# Side-chain swaps in a minibinder against FlhE

The target was FlhE, a flagellar protein from Enterobacterales.

Target sequence: MKSALPALLLMLPIAVHASHGGAWSSQSFGGVISRGQQEITSRPLQPGAPLPASATAARVAWRITPDSAPPPDLKITLCSRGRCMALPALAGEQTLPSSFPADGPFRFIYSTVTRGSLQPALTILSNQLTVNYRTGALLR

Its site consisted of strand residues Gln27 to Val32, Thr65 and Thr123 to Ser126, together with loop residues Arg35, Arg43 and Asp67. Every structure and outcome here reflects a model's prediction rather than an experiment.

The 65-residue starting binder: DDDIAPLSPGAREHERTKRRIMKILAKMQAYYQDLIDDSDSGEFRRMYQARIDILEDMLMIVLAA

Predicted structure:
């Protein structure tokens, strides 16, 4: 059927509006988890160019791609400059407290409580991060 | 996300090859990390880290391919 009606509804102002904020994305290789009870840390993820000095963290989205099903006890933590938050799943989005630096650098940290070797080892092929930030003092 | 389309055969082959190369590079990187963890020499640790950094650059190139 023709969809002429929805075209007007699609004019919702989603252009929301980077006018007072922005986003950056980065990805890296995550690491190899071959033994339990160790922490494996990704390389730092940061914007390709400096952010405005007024940038404050707003939201984060992530996607982690393993080479096989991870163990059910895989712990995933996102950290920056001594602040950390637990991530509940391989992919998602949530509020990024403004106490985190908007420009990172961020690192993913992986661990499991399995004792001894992981057989087979788990390779985190990539971890992708998107950070949405605000600029300017709307509140002022 | 109801718009999930399956990968074409060529895209599936590309992704399989990419994963294989990533796993080879990852294994090499893990080898040098083990050498760092076992080393008491700052000079050797810096040398091993340089190799890890090059492997990371290669991993990033493959990941972006």
């Amino acid at each position: 059927m023709k969809s002429a009606l929805p075209a007007l509804l699609l004019m919702l102002p989603i252009a929301v509006h980077a006018s007072h904020g922005g986003a950056w994305s980065s990805q890296s290789f995550g690491g190899v988890i071959s033994r339990g009870q160790q922490e494996i840390t990704s390389r730092p993820l940061q914007p390709g160019a400096p952010l405005p000095a007024s940038a404050t963290a707003a939201r984060v989205a992530w996607r982690i791609t393993p080479d096989s099903a991870p163990p059910p006890d895989l712990k995933i933590t996102l950290c920056s400059r001594g602040r950390c938050m637990a991530l509940p799943a391989l992919a998602g989005e949530q509020t990024l407290p403004s106490s985190f630096p908007a420009d990172g650098p961020f690192r993913f940290i992986y661990s499991t409580v399995t004792r001894g070797s992981l057989q087979p080892a788990l390779t985190i092929l990539s971890n992708q991060l998107t950070v949405n930030y605000r600029t300017g003092a709307l509140l002022r | 996300d109801d718009d999930i389309a399956p990968l074409s055969p060529g895209a599936r082959e590309h992704e399989r090859t990419k994963r294989r190369i990533m796993k080879i590079l990852a294994k090499m990187q893990a080898y040098y990390q083990d050498l760092i963890d076992d080393s008491d020499s700052g000079e050797f640790r810096r040398m091993y880290q340089a190799r890890i950094d090059i492997l990371e650059d290669m991993l990033m190139i493959v990941l972006a391919a």

On the binder's first helix, Arg19 and Met22 rested against the target's Leu125, Lys23 formed a salt bridge with Asp67, and Ala26 and Gln29 met Phe29. On its second helix, Asp53 paired with the target's Arg43, Glu56 lay against that arginine, Leu59 touched Phe29, and Met60 and Leu63 covered Gln27 and Ser28, with Leu63 also reaching Ser126.

Each design was built from and compared with the best so far, called the current lead. Swapped residues always belong to the binder.

## Design 1: methionine 22 to serine, isoleucine 52 to leucine

These swaps were predicted to impair binding. Met22 had packed against the target's Leu125, whereas Ile52 had no steady partner, and the variant could not be placed confidently. Small, polar serine may have sacrificed hydrophobic contact, although neither swap was tested alone.

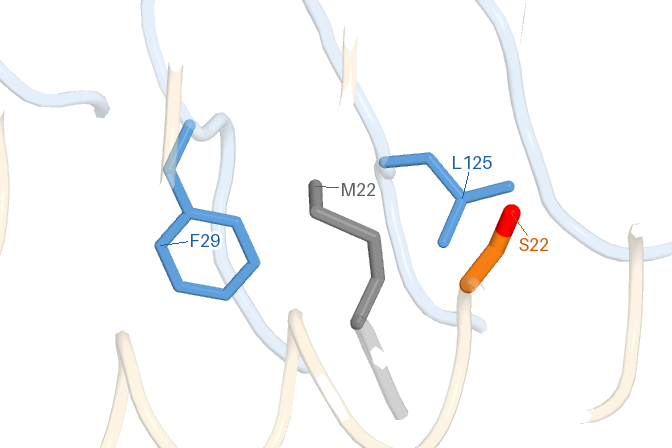
Methionine 22 to serine near the target's Phe29 and Leu125, with the old side chain gray, the new one orange and target residues blue. In every panel, a dashed line is a polar contact in that particular model; a bond that most other predictions lack is treated as absent in the text.

## Design 2: methionine 22 to lysine, lysine 23 to histidine

This pair came out behind in the prediction, with no reliable binding position. Lysine brought charge to a spot that had faced the target's hydrophobic Leu125, while histidine, shorter and mostly neutral, was a poor substitute in the salt bridge to Asp67. Either could have been responsible.

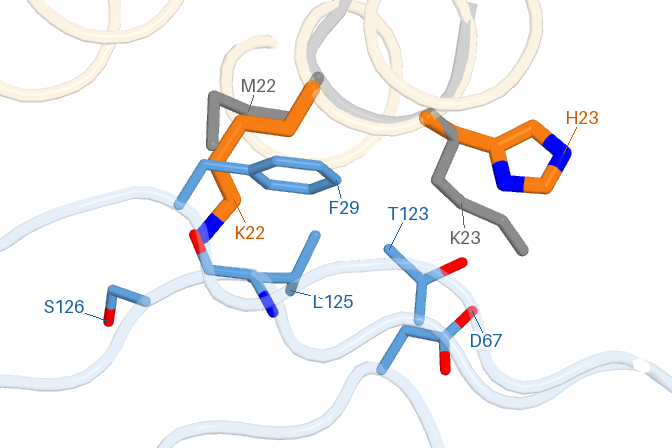
Methionine 22 to lysine and lysine 23 to histidine, overlaid on the earlier pose near target Asp67 and Leu125.

## Design 3: arginine 19 to lysine

Predicted binding was essentially unchanged. Both residues leaned on the target's Leu125, suggesting that a long carbon stem served here regardless of which basic group capped it. The current lead kept arginine.

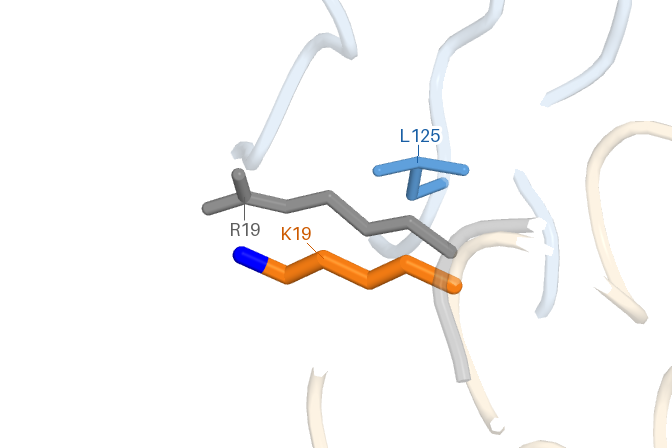
Arginine 19 to lysine beside the target's Leu125.

## Design 4: leucine 63 to tryptophan

Tryptophan was computed to be unfavorable. Leucine had fitted against the target's Gln27, Ser28 and Ser126, but the variant found no convincing placement. The large indole ring may have been hard to accommodate against these strands.

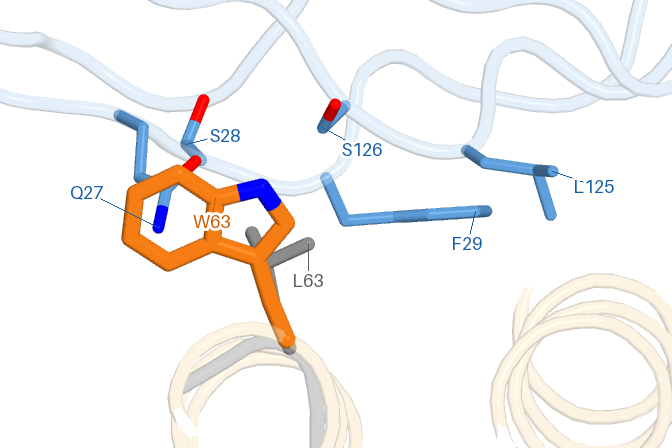
Leucine 63 to tryptophan, overlaid on the earlier pose near target Gln27, Ser28 and Ser126.

## Design 5: leucine 63 to isoleucine

This swap was predicted to weaken binding, and leucine's contacts gave way to an uncertain pose. Isoleucine matches leucine in size but branches nearer the backbone, so the position apparently depended on shape as well as bulk.

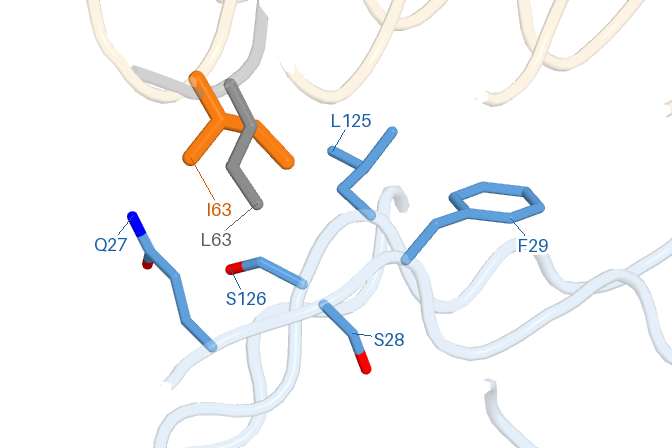
Leucine 63 to isoleucine near the target's Gln27, Ser28 and Ser126.

## Design 6: isoleucine 52 to valine, leucine 63 to threonine

The variant was less likely to bind, by the model, and did not dock confidently. Threonine, short and branched near the backbone, may have failed to replace leucine against the target's Gln27, Ser28 and Ser126. Ile52 lacked steady contacts, but valine's effect was not isolated.

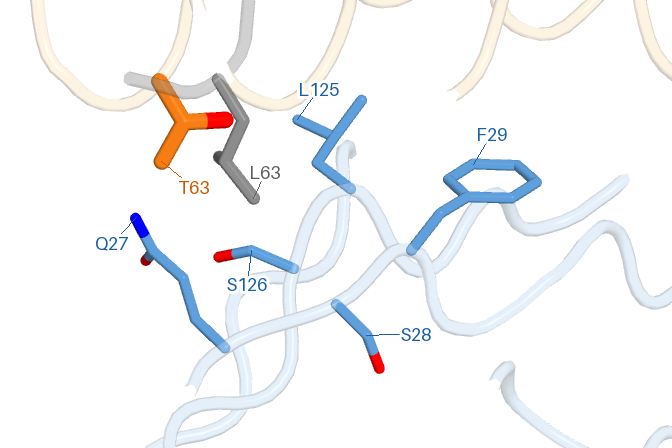
Leucine 63 to threonine near the target's Gln27, Ser28 and Ser126.

## Design 7: glutamate 56 to arginine, leucine 63 to phenylalanine

Together these were predicted to impair binding, leaving no dependable pose. A positive side chain replaced the acid beside the target's Arg43, and a flat ring replaced the leucine beside Gln27 and Ser28. Repulsion, poor fit or both were plausible causes.

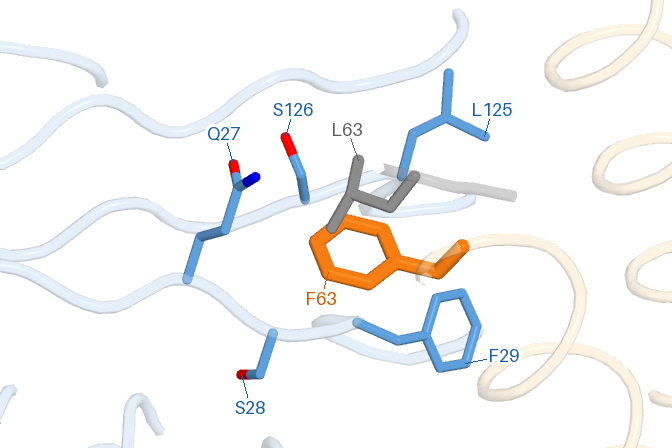
Leucine 63 to phenylalanine near the target's Gln27, Ser28 and Ser126.

## Design 8: glutamate 56 to histidine, leucine 63 to threonine

The prediction put this design behind, with its placement unresolved. Histidine removed a negative charge next to the target's Arg43, while threonine shortened the side chain facing Gln27 and Ser28. Their effects could not be separated.

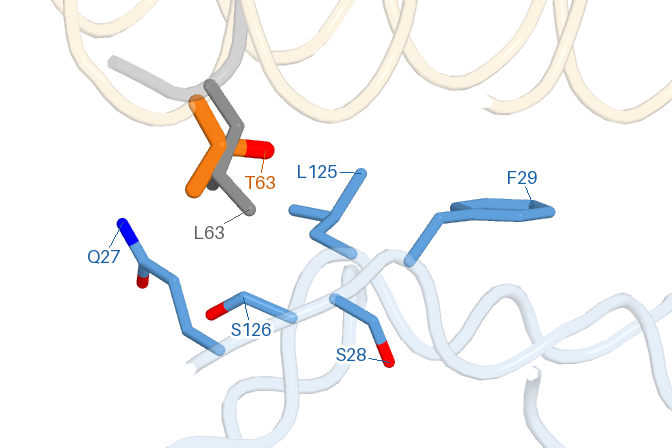
Leucine 63 to threonine, overlaid on the earlier pose near target Gln27, Ser28 and Ser126.

## Design 9: glutamate 56 to arginine

On its own, arginine was computed to be unfavorable and gave no trustworthy pose. Glutamate had lain against the target's Arg43, so losing a complementary charge, and adding a repelling one, was the likely explanation. The starting binder remained the current lead.

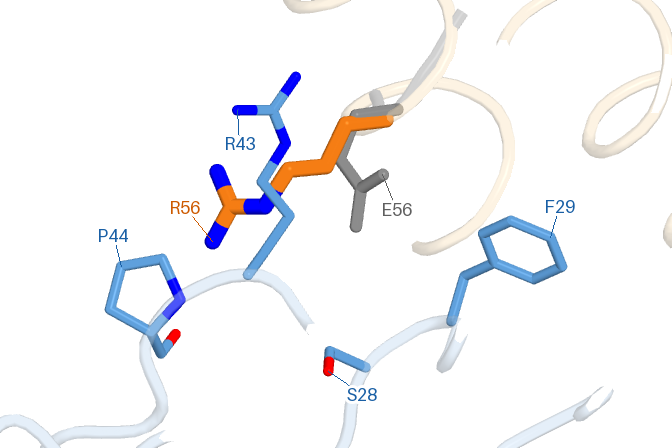
Glutamate 56 to arginine, overlaid on the earlier pose near target Phe29 and Arg43.

## Design 10: isoleucine 24 to threonine, alanine 26 to leucine

These swaps were predicted to improve binding, and both were carried forward. Ala26 had touched only the target's Phe29, whereas leucine also reached Thr123 and Leu125, plausibly filling a largely nonpolar gap. Position 24 made no steady contact before or after, making leucine the likelier contributor, though the pairing left this unproven.

Elsewhere, the binder's Met22 shifted from Leu125 to Phe29, Met60 left Ser28, and Leu63 left Ser126.

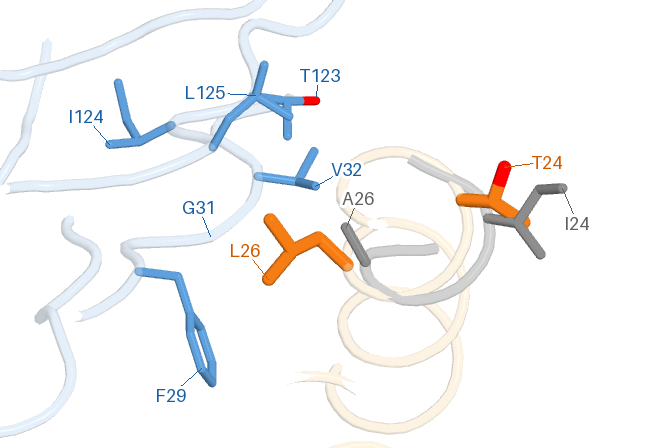
Alanine 26 to leucine and isoleucine 24 to threonine, with the target's Phe29, Thr123 and Leu125.

## Design 11: methionine 60 to aspartate

Aspartate was predicted to strengthen binding greatly, and this design became the current lead. Met60 had by then been resting on the target's Phe29. Asp60 instead formed a salt bridge with Arg43, while the binder's Glu56 lost the bridge it had been making to that arginine. Position 60 apparently offered a better placement for the opposing charge.

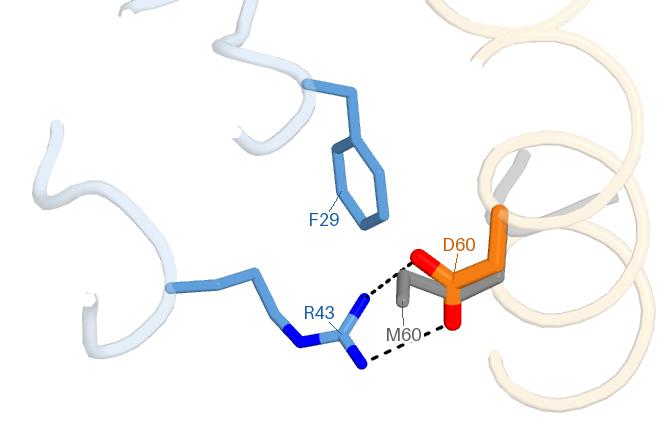
Methionine 60 to aspartate beside the target's Phe29 and Arg43.

## Design 12: aspartate 57 to alanine

The computed outcome barely moved, and the swap was not kept. Neither residue contacted the target steadily, so this acid seemed dispensable despite lying on the same helix as Asp60.

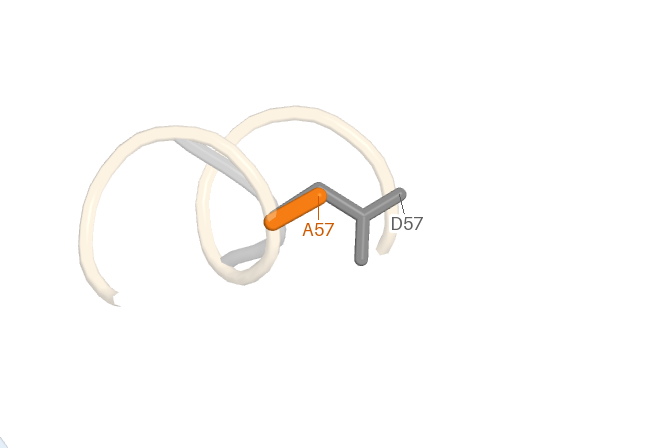
Aspartate 57 to alanine, with no target residue close enough to draw.

## Design 13: methionine 22 to tryptophan

Tryptophan came out far behind in the prediction. Methionine had nestled against the target's Phe29, but the variant had no secure placement. Together with the serine and lysine designs, this suggested a need for a flexible, nonpolar side chain of moderate size.

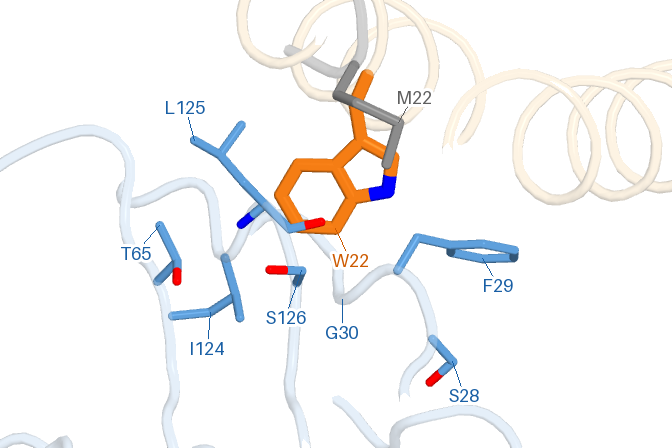
Methionine 22 to tryptophan, overlaid on the earlier pose near target Phe29 and Leu125.

## Design 14: leucine 59 to isoleucine, leucine 63 to asparagine

By the model, this variant was much less likely to bind, and its pose was uncertain. Leu59 had met the target's Phe29, and Leu63 its Gln27 and Ser28. Altered branching at one position or added polarity at the other may have spoiled the packing.

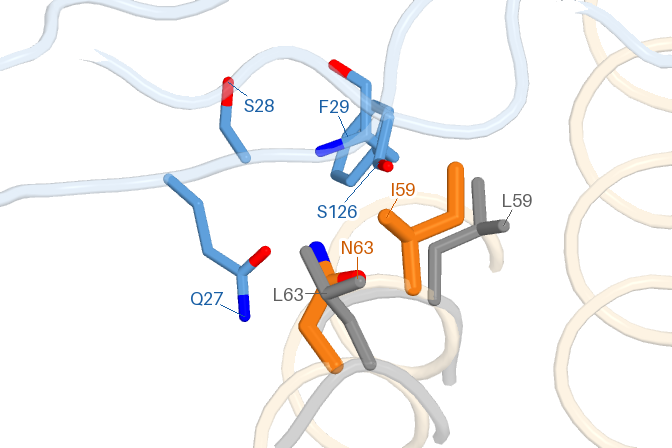
Leucine 59 to isoleucine and leucine 63 to asparagine, overlaid on the earlier pose near target Gln27, Ser28 and Phe29.

## Design 15: leucine 26 to valine

Valine was predicted to weaken binding sharply. It kept the target's Phe29 and Thr123 and picked up Val32, but lost Leu125. The binder's Ala30 also left Val32, and its Asp34 lost a salt bridge to Arg35.

New contacts, from Met22 to the target's Leu125 and from Glu56 and Asp57 to Arg43, did not compensate. Valine, like the original alanine, apparently lacked the reach to span Phe29 and Leu125.

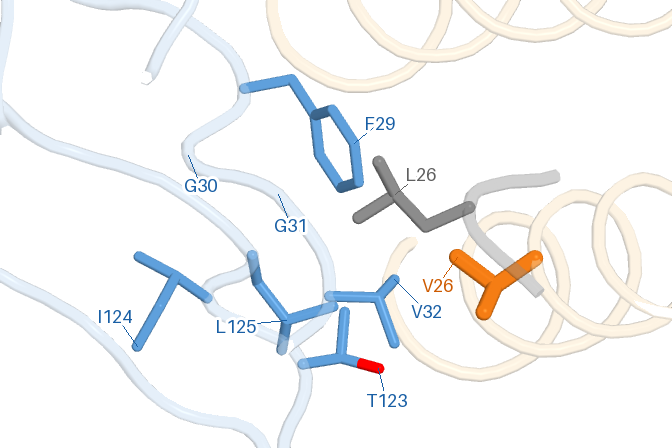
Leucine 26 to valine among the target's Phe29, Val32, Thr123 and Leu125.

## Design 16: leucine 59 to lysine, aspartate 60 to glutamate

The combination was computed to be strongly unfavorable, with no credible docking. Lysine put charge where leucine had touched the target's Phe29, and glutamate lengthened the acid that had paired with Arg43. The result did not show whether glutamate alone would have been tolerated.

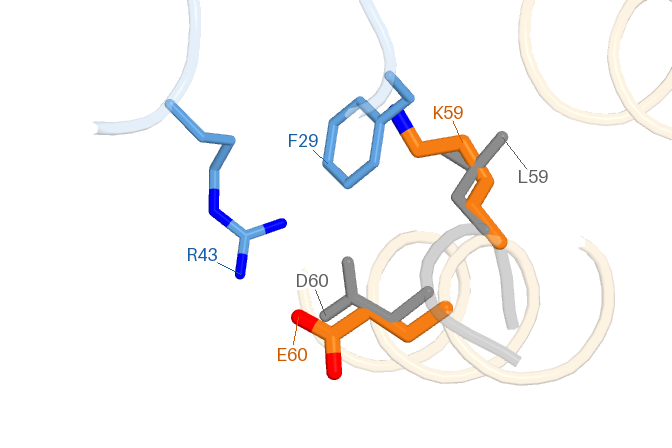
Leucine 59 to lysine and aspartate 60 to glutamate, overlaid on the earlier pose near target Phe29 and Arg43.

## Design 17: isoleucine 4 to leucine, glutamine 29 to lysine

This pair came out ahead in the prediction, and both swaps entered the current lead. Loop position 4 had no steady partner in either form, and the binder's Lys29, like the glutamine before it, only grazed the target's Phe29. The contacts did not explain the gain.

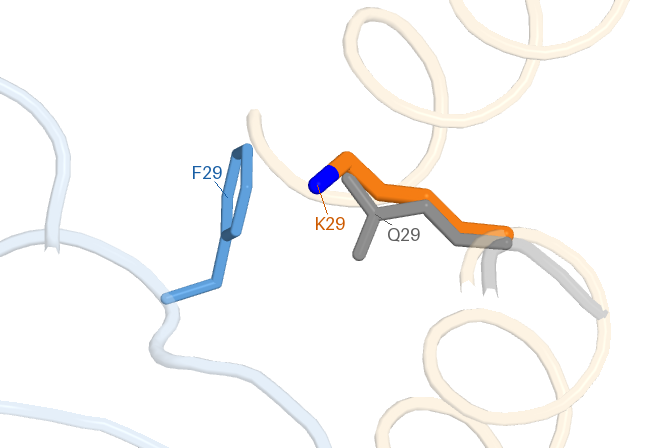
Binder glutamine 29 to lysine near the target's Phe29.

## Design 18: proline 6 to glycine, aspartate 57 to alanine

These swaps left predicted binding about the same and were not retained. Neither position engaged the target steadily before or after, and any extra loop flexibility from glycine had no evident effect.

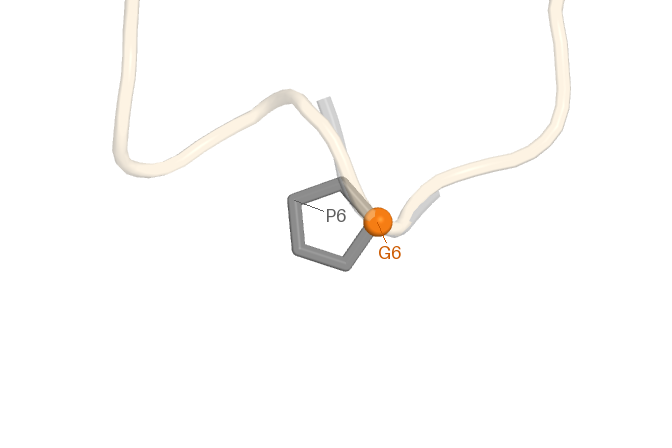
Proline 6 to glycine, with no target residue close enough to draw.

## The resulting binder

Design 17 was the best overall, carrying Leu4, Thr24, Leu26, Lys29 and Asp60. It came out far ahead of the start in the prediction, with a confidently modelled interface.

Final sequence: DDDLAPLSPGAREHERTKRRIMKTLLKMKAYYQDLIDDSDSGEFRRMYQARIDILEDMLDIVLAA

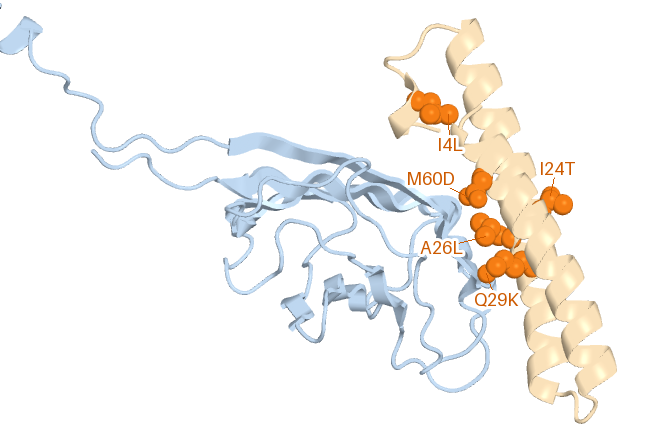
The final complex, with the target pale blue, the binder pale orange and side chains differing from the start as orange spheres.

## What FlhE wanted from a binder

The predictions favored medium-sized nonpolar side chains around the target's Phe29. The binder's Leu26 spanned Phe29, Thr123 and Leu125, with Met22 and Leu59 also meeting the ring. Nearby, Ala30 touched Val32, Leu63 covered Gln27 and Ser28, and either arginine or lysine at position 19 rested on Leu125.

Complementary charges flanked this patch. The binder's Lys23 paired with the target's Asp67, and Asp60 with Arg43, the latter swap bringing the largest predicted gain.

The predictions argued against valine at binder position 26, tryptophan at 22, tryptophan or isoleucine at 63, and arginine at 56. Polar or charged residues at 22, 59 and 63 also looked unpromising, though they were tried only in pairs. Overall, the model favored closely fitted hydrophobic packing with a well-placed salt bridge on either side.